User: The target is a Lactobacillaceae protein containing a transposase IS30-like helix-turn-helix domain.

Target sequence: MSSITYSERIKIETFCELGLSNIQMSNRLKQSPATISYELARCEPYQAEVAQTDAEYKRSRCGRKTKLNDKLRQIILNHLRLSWSPGMIAHEFKLATKSIYNWLNQGELVSP

Starting minibinder, 79 residues: MEEEKEKRKKELIEYIIYILAEYPDEDPEKLGQEIIDAFKKLSPGSPEEYKEILAALIEMTDNPKILMALKQLVKIIKA

Predicted starting complex, target first:
Amino acid sequence: MSSITYSERIKIETFCELGLSNIQMSNRLKQSPATISYELARCEPYQAEVAQTDAEYKRSRCGRKTKLNDKLRQIILNHLRLSWSPGMIAHEFKLATKSIYNWLNQGELVSP
Amino acid sequence: MEEEKEKRKKELIEYIIYILAEYPDEDPEKLGQEIIDAFKKLSPGSPEEYKEILAALIEMTDNPKILMALKQLVKIIKA
């Protein structure tokens, strides 16, 4: 079972913006057209961040969740200030993207 | 003529990769503008040619920072 990486999701989003067909994306990413079609169906319009969050949520349903501490909070806030997306931050630091969005929605990522 | 276009496309792709690799800490909007200026100098103004070159650039890298910069560039070019 091949899985689409975060970098590949950014590529897919940008290819959609350029107007490439599913076949063109399939050839460039070396993924089957069926894989591209399933990936595109994760959200409309396709956004790499949303698709990555969906994939990570389905993968992380084992019940274990990362706890937010002061060090992790500062790391996330610093990268948000550098215009990193929650998906990029999650990928870099081995977090679930959904966790970062949940913390944002709950107001836990607010600098005093 | 067709071979000349392919050569110019490869040169543009290599130039853009060089710029992105040389300035990983630069502001993505500033880098995007320099890439747009390079496109204008190398490409005779064919929008379809820009799309093919950008698709090739996106295909060649797995670096998320470079890919995010290319995404911004695409938005600028379409505007």

What is the site like?

Model: It is mostly helical, with the target's nonpolar Ile10, Phe15 and Leu18 among its charged Lys11, Glu13, Glu17 and Arg28. The binder meets it with helices 3 and 4 and their connecting loop. All structures and outcomes here are computed, with no measurements behind them.

User: Predict the consequence of the binder substitutions Lys51Phe + Pro64Ser + Lys65Trp + Val74Gln for target engagement.

Model: Probably far weaker engagement. Val74 in helix 4 rests against the target's Thr14, Glu17 and Leu18, while the other three make little or no contact. The variant has no reliable bound arrangement. Polar glutamine may suit valine's patch poorly, but its effect is not isolated.

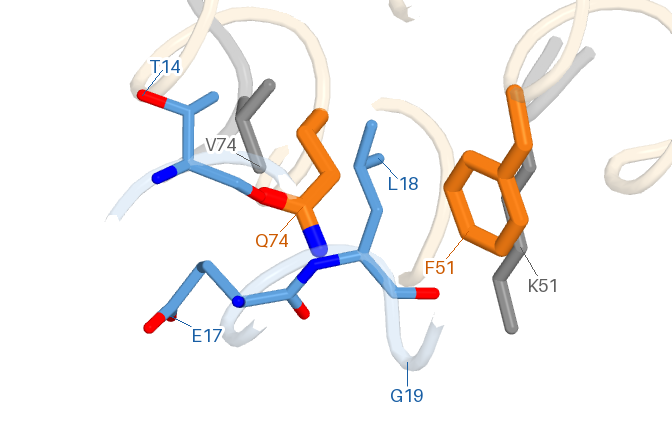
Val74Gln and Lys51Phe overlaid on the earlier pose near target Thr14, Glu17 and Leu18, with old side chains gray, new ones orange and target residues blue. In every panel, a dashed line is a polar contact in that particular model; the text counts only contacts that most of the models share.

User: Lys65Met: keep or toss, binding-wise?

Model: Either; predicted binding is about the same. Lys65 in helix 4 has no lasting target contact, and methionine only grazes the target's Met88. The starting sequence remains the working design.

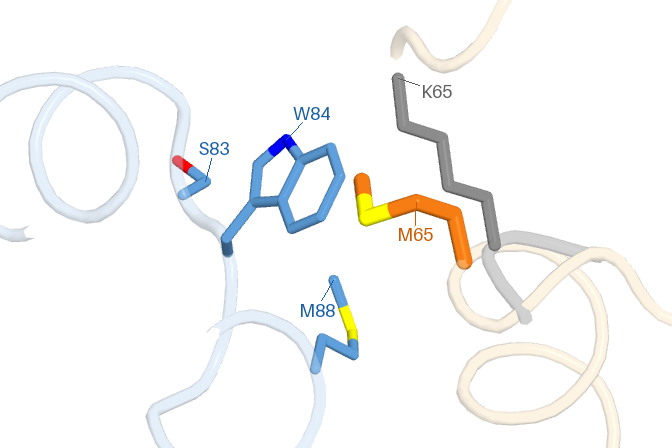
Lys65Met with target Ser83, Trp84 and Met88.

User: What is the expected effect of Glu52Lys + Leu54Ile + Lys65Arg + Leu67Met?

Model: It is expected to diminish binding greatly. In the working design, Glu52 forms a salt bridge with target Arg28, Leu54 meets target Leu18, and Leu67 lies against target Ser7, Ile10 and Lys11. The variant cannot be placed confidently. Charge reversal beside Arg28 or reshaping either leucine could be responsible.

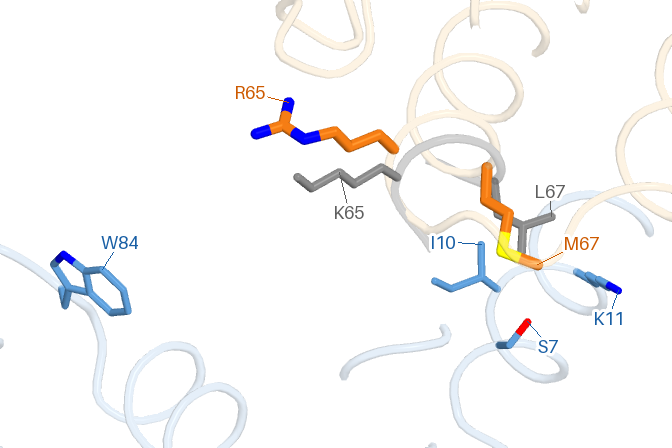
Leu67Met and Lys65Arg with target Ser7, Ile10, Lys11 and Trp84.

User: Where does Lys51Arg + Glu59Thr + Pro64Gln + Val74Pro stand relative to the working design?

Model: Behind it in predicted binding. Arg51 gains packing against target Leu18, and Gln64 stays peripheral. Thr59 replaces a salt bridge and packing at target Arg28 with a hydrogen bond, and loses a backbone hydrogen bond to target Lys11. Pro74 keeps valine's contacts but may strain helix 4, since proline cannot donate a backbone hydrogen bond.

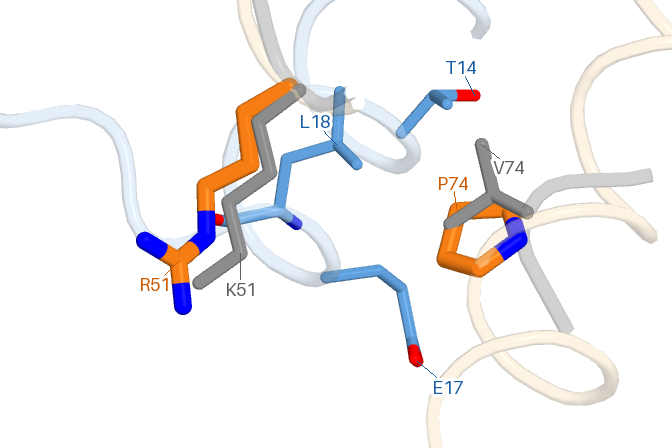
Val74Pro and Lys51Arg with target Thr14, Glu17 and Leu18.

User: Say what Ile13Val does to the interaction.

Model: Nothing notable; the modelled interaction holds. Neither side chain at this helix 1 position makes steady contact with the target, and Ile13 stays.

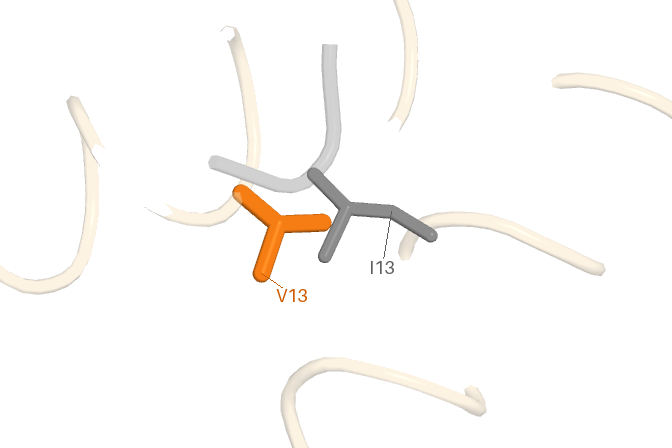
Ile13Val, with no target residue near enough to draw.

User: Predict how Glu52Phe + Ile58Gln + Leu67Met + Lys75Ile affects engagement.

Model: Probably much weaker engagement, with no dependable pose. Ile58 in helix 3 normally sits against the target's Lys11, Thr14 and Phe15, so glutamine may spoil a nonpolar contact. However, the variant also removes Glu52's charge, reshapes Leu67 and replaces the peripheral Lys75, leaving the cause open.

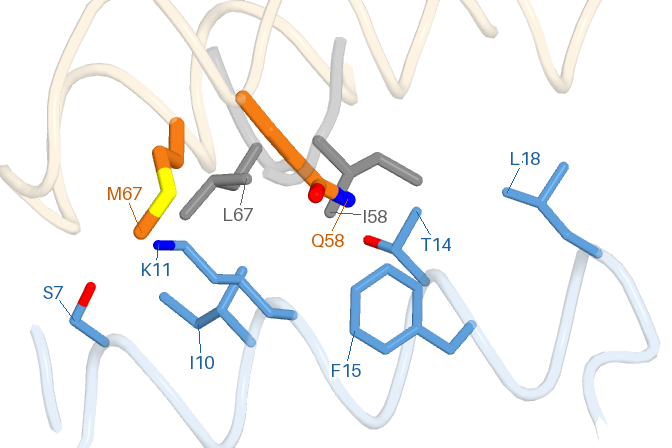
Leu67Met and Ile58Gln with target Ile10, Lys11, Thr14 and Phe15.

User: Leu54Glu: keep or toss?

Model: Toss; predicted binding worsens sharply. Leu54 in helix 3 leans on the target's Leu18, and with glutamate no convincing complex emerges. A charge is probably costly in this greasy spot, whether for the contact itself or for the binder's own packing.

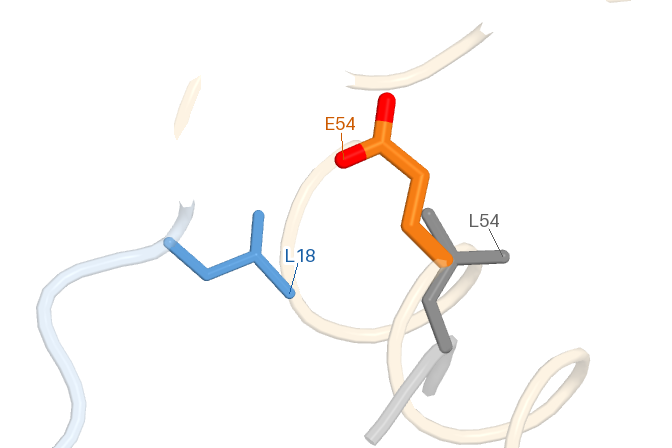
Leu54Glu with target Leu18.

User: What effect is expected from Leu54Phe + Glu59Lys + Val74Ile + Lys78Ile?

Model: Binding is expected to fall steeply, and the variant's placement is uncertain. It removes the charge pairing of Glu59 with target Arg28 and of Lys78 with target Glu17. It also enlarges residues 54 and 74, both beside target Leu18. Either electrostatics or crowding could contribute.

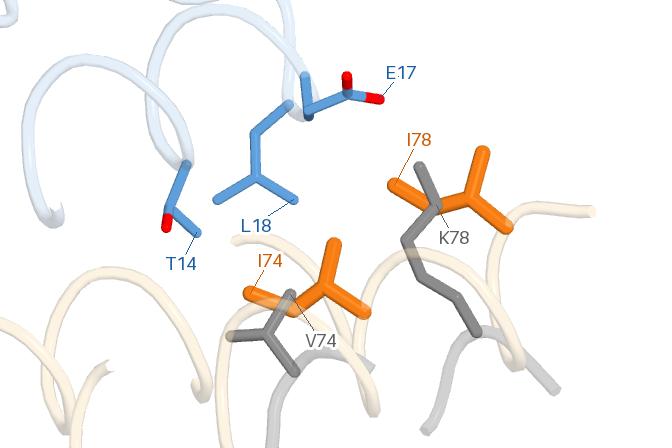
Val74Ile and Lys78Ile with target Thr14, Glu17 and Leu18.

User: Where does Ala55Glu stand against the working design?

Model: Level with it, as predicted. Ala55 in helix 3 touches target Arg28. Glutamate adds a salt bridge there and reaches target Phe15 and Leu20. The contacts do not explain why this brings no gain, and the substitution is not carried forward.

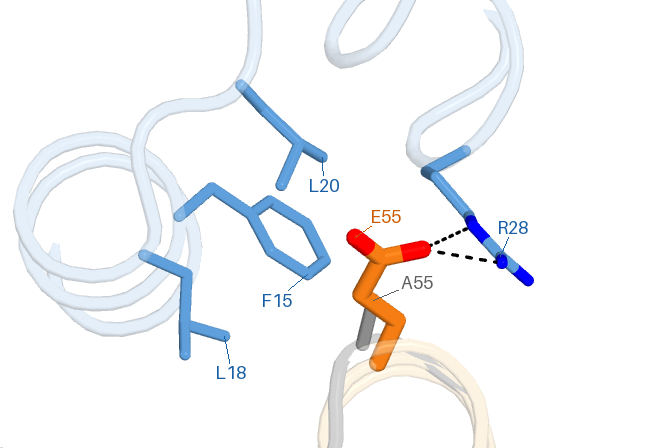
Ala55Glu with target Phe15, Leu18, Leu20 and Arg28.

User: Say what Lys71Arg does to the interaction.

Model: It tightens the predicted interaction. Lys71 in helix 4 packs and pairs with the target's Glu13. Arginine preserves that, adds a salt bridge to target Glu49 and lies against target Ile10, while the binder's Met68 gains contact with target Tyr6. The broad guanidinium group seems well suited to spanning neighboring acids. Arg71 joins the working design.

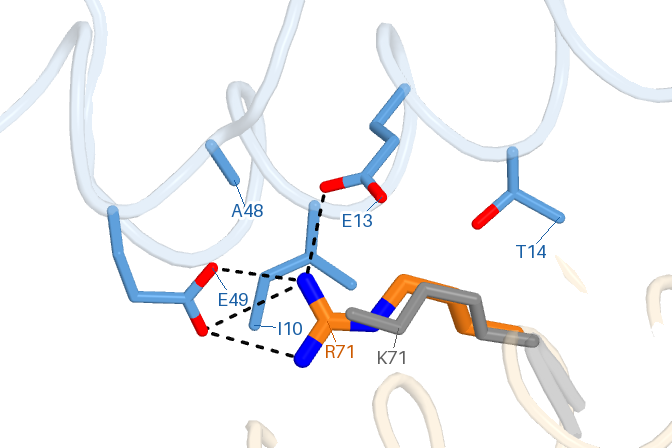
Lys71Arg with target Ile10, Glu13 and Glu49.

User: Predict the consequence of Leu54His + Ala55Leu + Asp62Leu + Leu67Lys.

Model: Probably far weaker engagement, without a trustworthy pose. The loop residue Asp62 ordinarily makes a salt bridge with target Lys11 and a backbone hydrogen bond to target Ser7. Removing that acid while making both leucines polar may undermine charge pairing and packing together. Ala55Leu cannot be judged separately here.

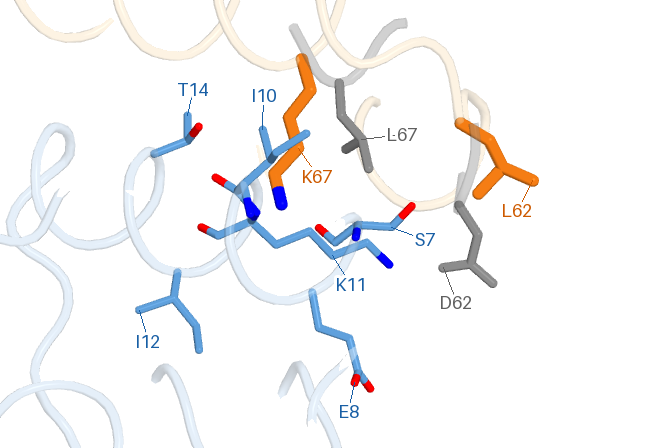
Leu67Lys and Asp62Leu overlaid on the earlier pose near target Ser7, Ile10 and Lys11.

User: Arg71Thr: keep or toss?

Model: Toss; computed binding is much worse. Short, neutral threonine hydrogen-bonds to target Thr14 but gives up the salt bridges to target Glu13 and Glu49 and the packing against Ile10. The binder's Asp62 also loses its bond to target Ser7, and Met68 leaves target Tyr6 and Ile10. This suggests that a long, positive residue here steadies the wider interface.

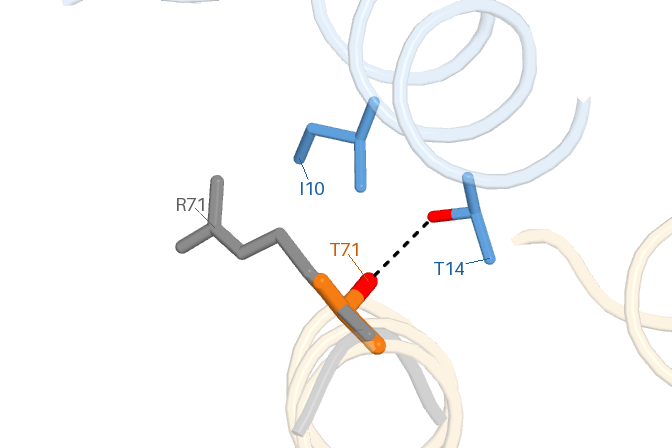
Arg71Thr with target Ile10 and Thr14, the old binder overlaid on the new pose.

User: What is the expected effect of Lys5Arg + Ile53Val + Glu59Asp + Leu73Ala?

Model: It is expected to enhance binding, and all four enter the working design. Only position 59, in helix 3, steadily contacts the target: aspartate keeps the salt bridge to Arg28 without glutamate's packing. The binder also loses Glu52's bridge and Ala55's packing with target Arg28, and Lys78's packing with target Glu17. These contacts do not account for the gain, and no single substitution can be credited.

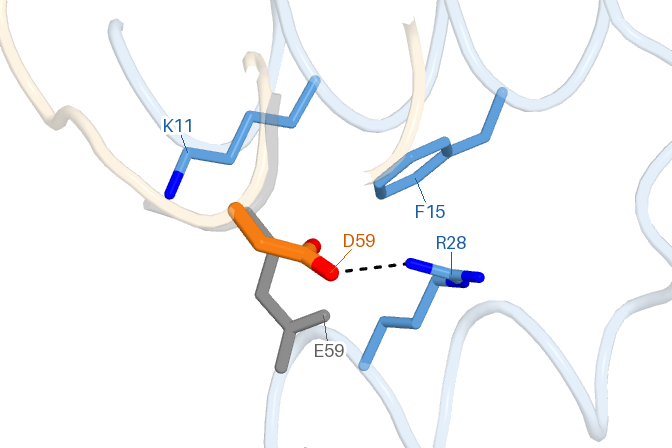
Glu59Asp with target Lys11, Phe15 and Arg28.

User: Where does Leu67Lys stand relative to that design?

Model: Far behind in predicted binding. Leu67 in helix 4 nestles among the target's Ser7, Ile10 and Lys11, whereas the variant finds no reliable fit. Lysine probably sacrifices leucine's compact nonpolar packing while bringing a like charge near target Lys11.

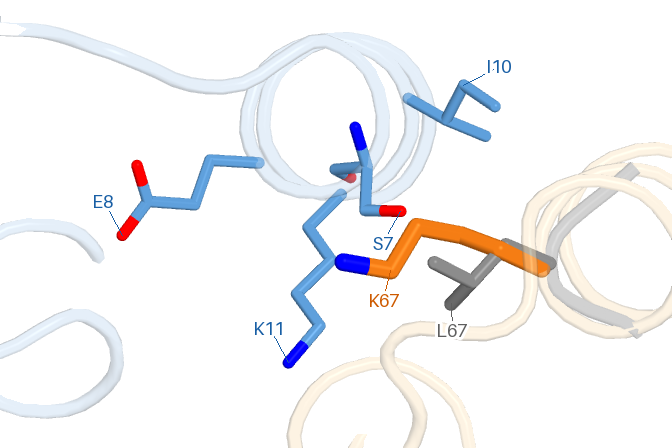
Leu67Lys overlaid on the earlier pose near target Ser7, Ile10 and Lys11.

User: Say what Gln33Arg does to the interaction.

Model: The predicted interaction is essentially unchanged. Position 33 lies in helix 2, where neither residue holds a target contact. The working design keeps glutamine.

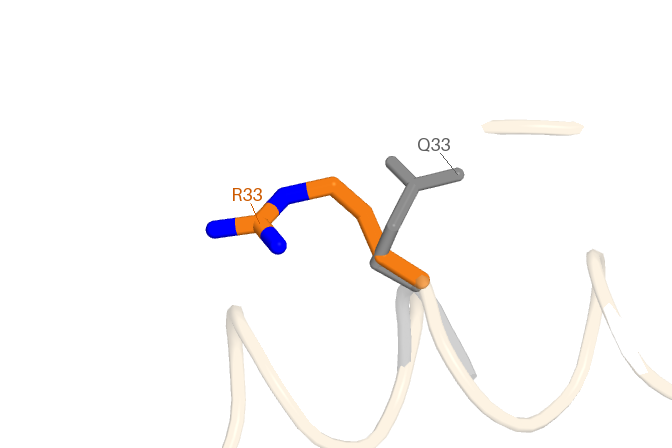
Gln33Arg, with no target residue close enough to show.

User: Predict what Pro64Asn + Leu67Asn + Met68Leu + Val74Asn means for engagement.

Model: Probably much weaker engagement. These helix 4 positions form a nonpolar strip covering target residues that include Tyr6, Ile10, Thr14 and Leu18. No clear pose survives, plausibly because the asparagines make that strip too polar, though their individual effects are unresolved.

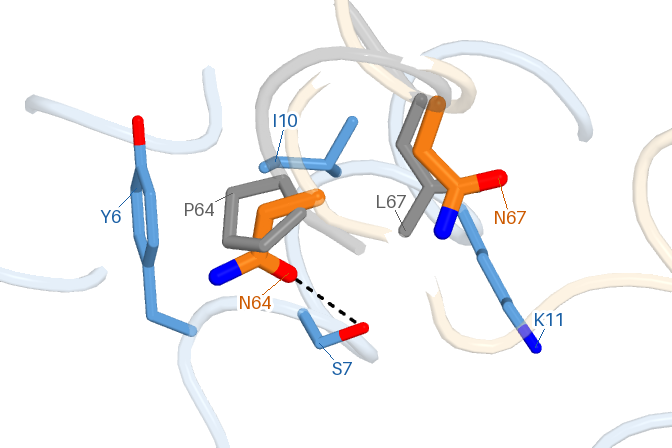
Leu67Asn and Pro64Asn with target Tyr6, Ser7, Ile10 and Lys11.

User: Ala55Leu + Thr61Tyr + Pro64Ser + Met68Leu: keep or toss?

Model: Keep all four; predicted binding improves. Ala55 only brushes the target's Phe15, Leu18 and Arg28, whereas leucine packs against them and Leu20. Tyr61 retains the backbone hydrogen bond to target Lys11, Ser64 still meets target Tyr6, and Leu68 keeps target Ile10 but loses Tyr6. The binder's Lys51 gains a hydrogen bond to target Leu18's backbone. Filling the nonpolar patch at position 55 is a plausible explanation, but no variant isolates it.

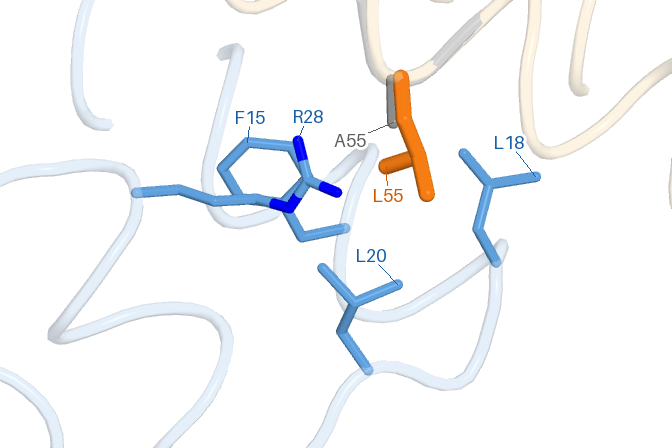
Ala55Leu with target Phe15, Leu18, Leu20 and Arg28.

User: What is the expected effect of Asp59Tyr + Asp62Glu + Leu67Arg + Arg71Lys?

Model: It is expected to diminish binding severely, leaving no credible complex. Tyrosine removes the acid facing target Arg28, glutamate lengthens the one facing target Lys11, and arginine puts charge into Leu67's packing site. Lys71 may also forfeit the bridge to target Glu49. Any of these could contribute.

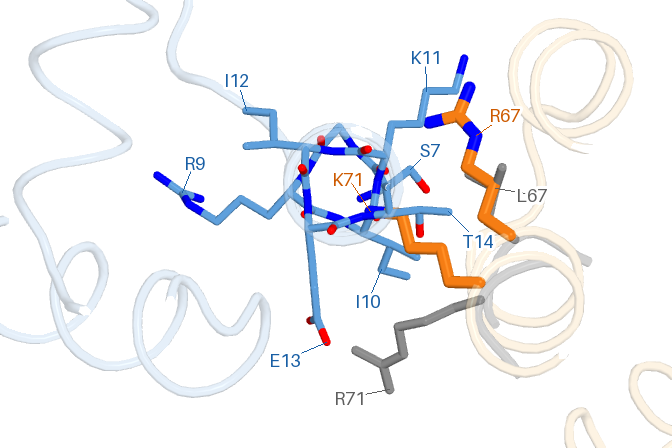
Arg71Lys and Leu67Arg overlaid on the earlier pose near target Ser7, Ile10, Lys11 and Glu13.

User: Where does Lys51Leu stand against the working design?

Model: About level in predicted binding, so Lys51 stays. Leucine at this helix 3 position still packs against target Leu18 but loses the hydrogen bond to its backbone. The binder's Lys75 gains a salt bridge to target Glu13, while Leu55 loses contact with target Leu20. These changes may offset one another.

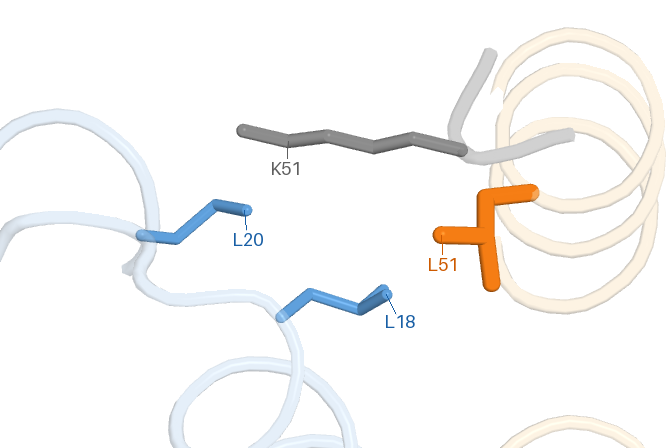
Lys51Leu with target Leu18 and Leu20.

User: Which design is best overall?

Model: The working design carrying Lys5Arg + Ile53Val + Ala55Leu + Glu59Asp + Thr61Tyr + Pro64Ser + Met68Leu + Lys71Arg + Leu73Ala. It is predicted to bind far better than the start, with a confidently modelled interface.

Final sequence: MEEEREKRKKELIEYIIYILAEYPDEDPEKLGQEIIDAFKKLSPGSPEEYKEVLLALIDMYDNSKILLALRQAVKIIKA

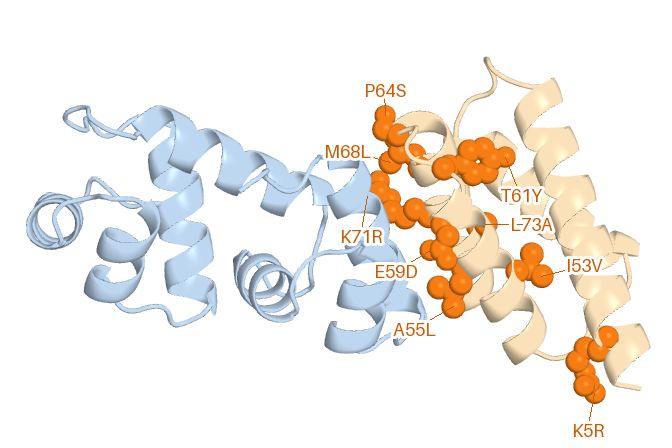
The final complex, with the target pale blue, the binder pale orange and side chains that differ from the start as orange spheres.

User: What does this target want from a binder?

Model: The predictions favor a nonpolar face bordered by complementary charges. On helix 3, Leu55 and Ile58 cover the area around target Phe15. On helix 4, Leu67 and Leu68 meet target Ile10, and Val74 meets target Thr14 and Leu18. Acids at binder positions 59 and 62 pair with target Arg28 and Lys11 respectively, while the loop adds backbone hydrogen bonds. Arginine at 71, reaching target Glu13 and Glu49, is the only gain traced to a single substitution.

The clearest things to avoid are glutamate at 54, lysine at 67 and a short, neutral residue such as threonine at 71. Polar residues at 58 and 74 also look unfavorable, although that evidence comes only from combined substitutions. Binder positions 13, 33, 51 and 65 tolerate the single substitutions tried, with little change in predicted binding.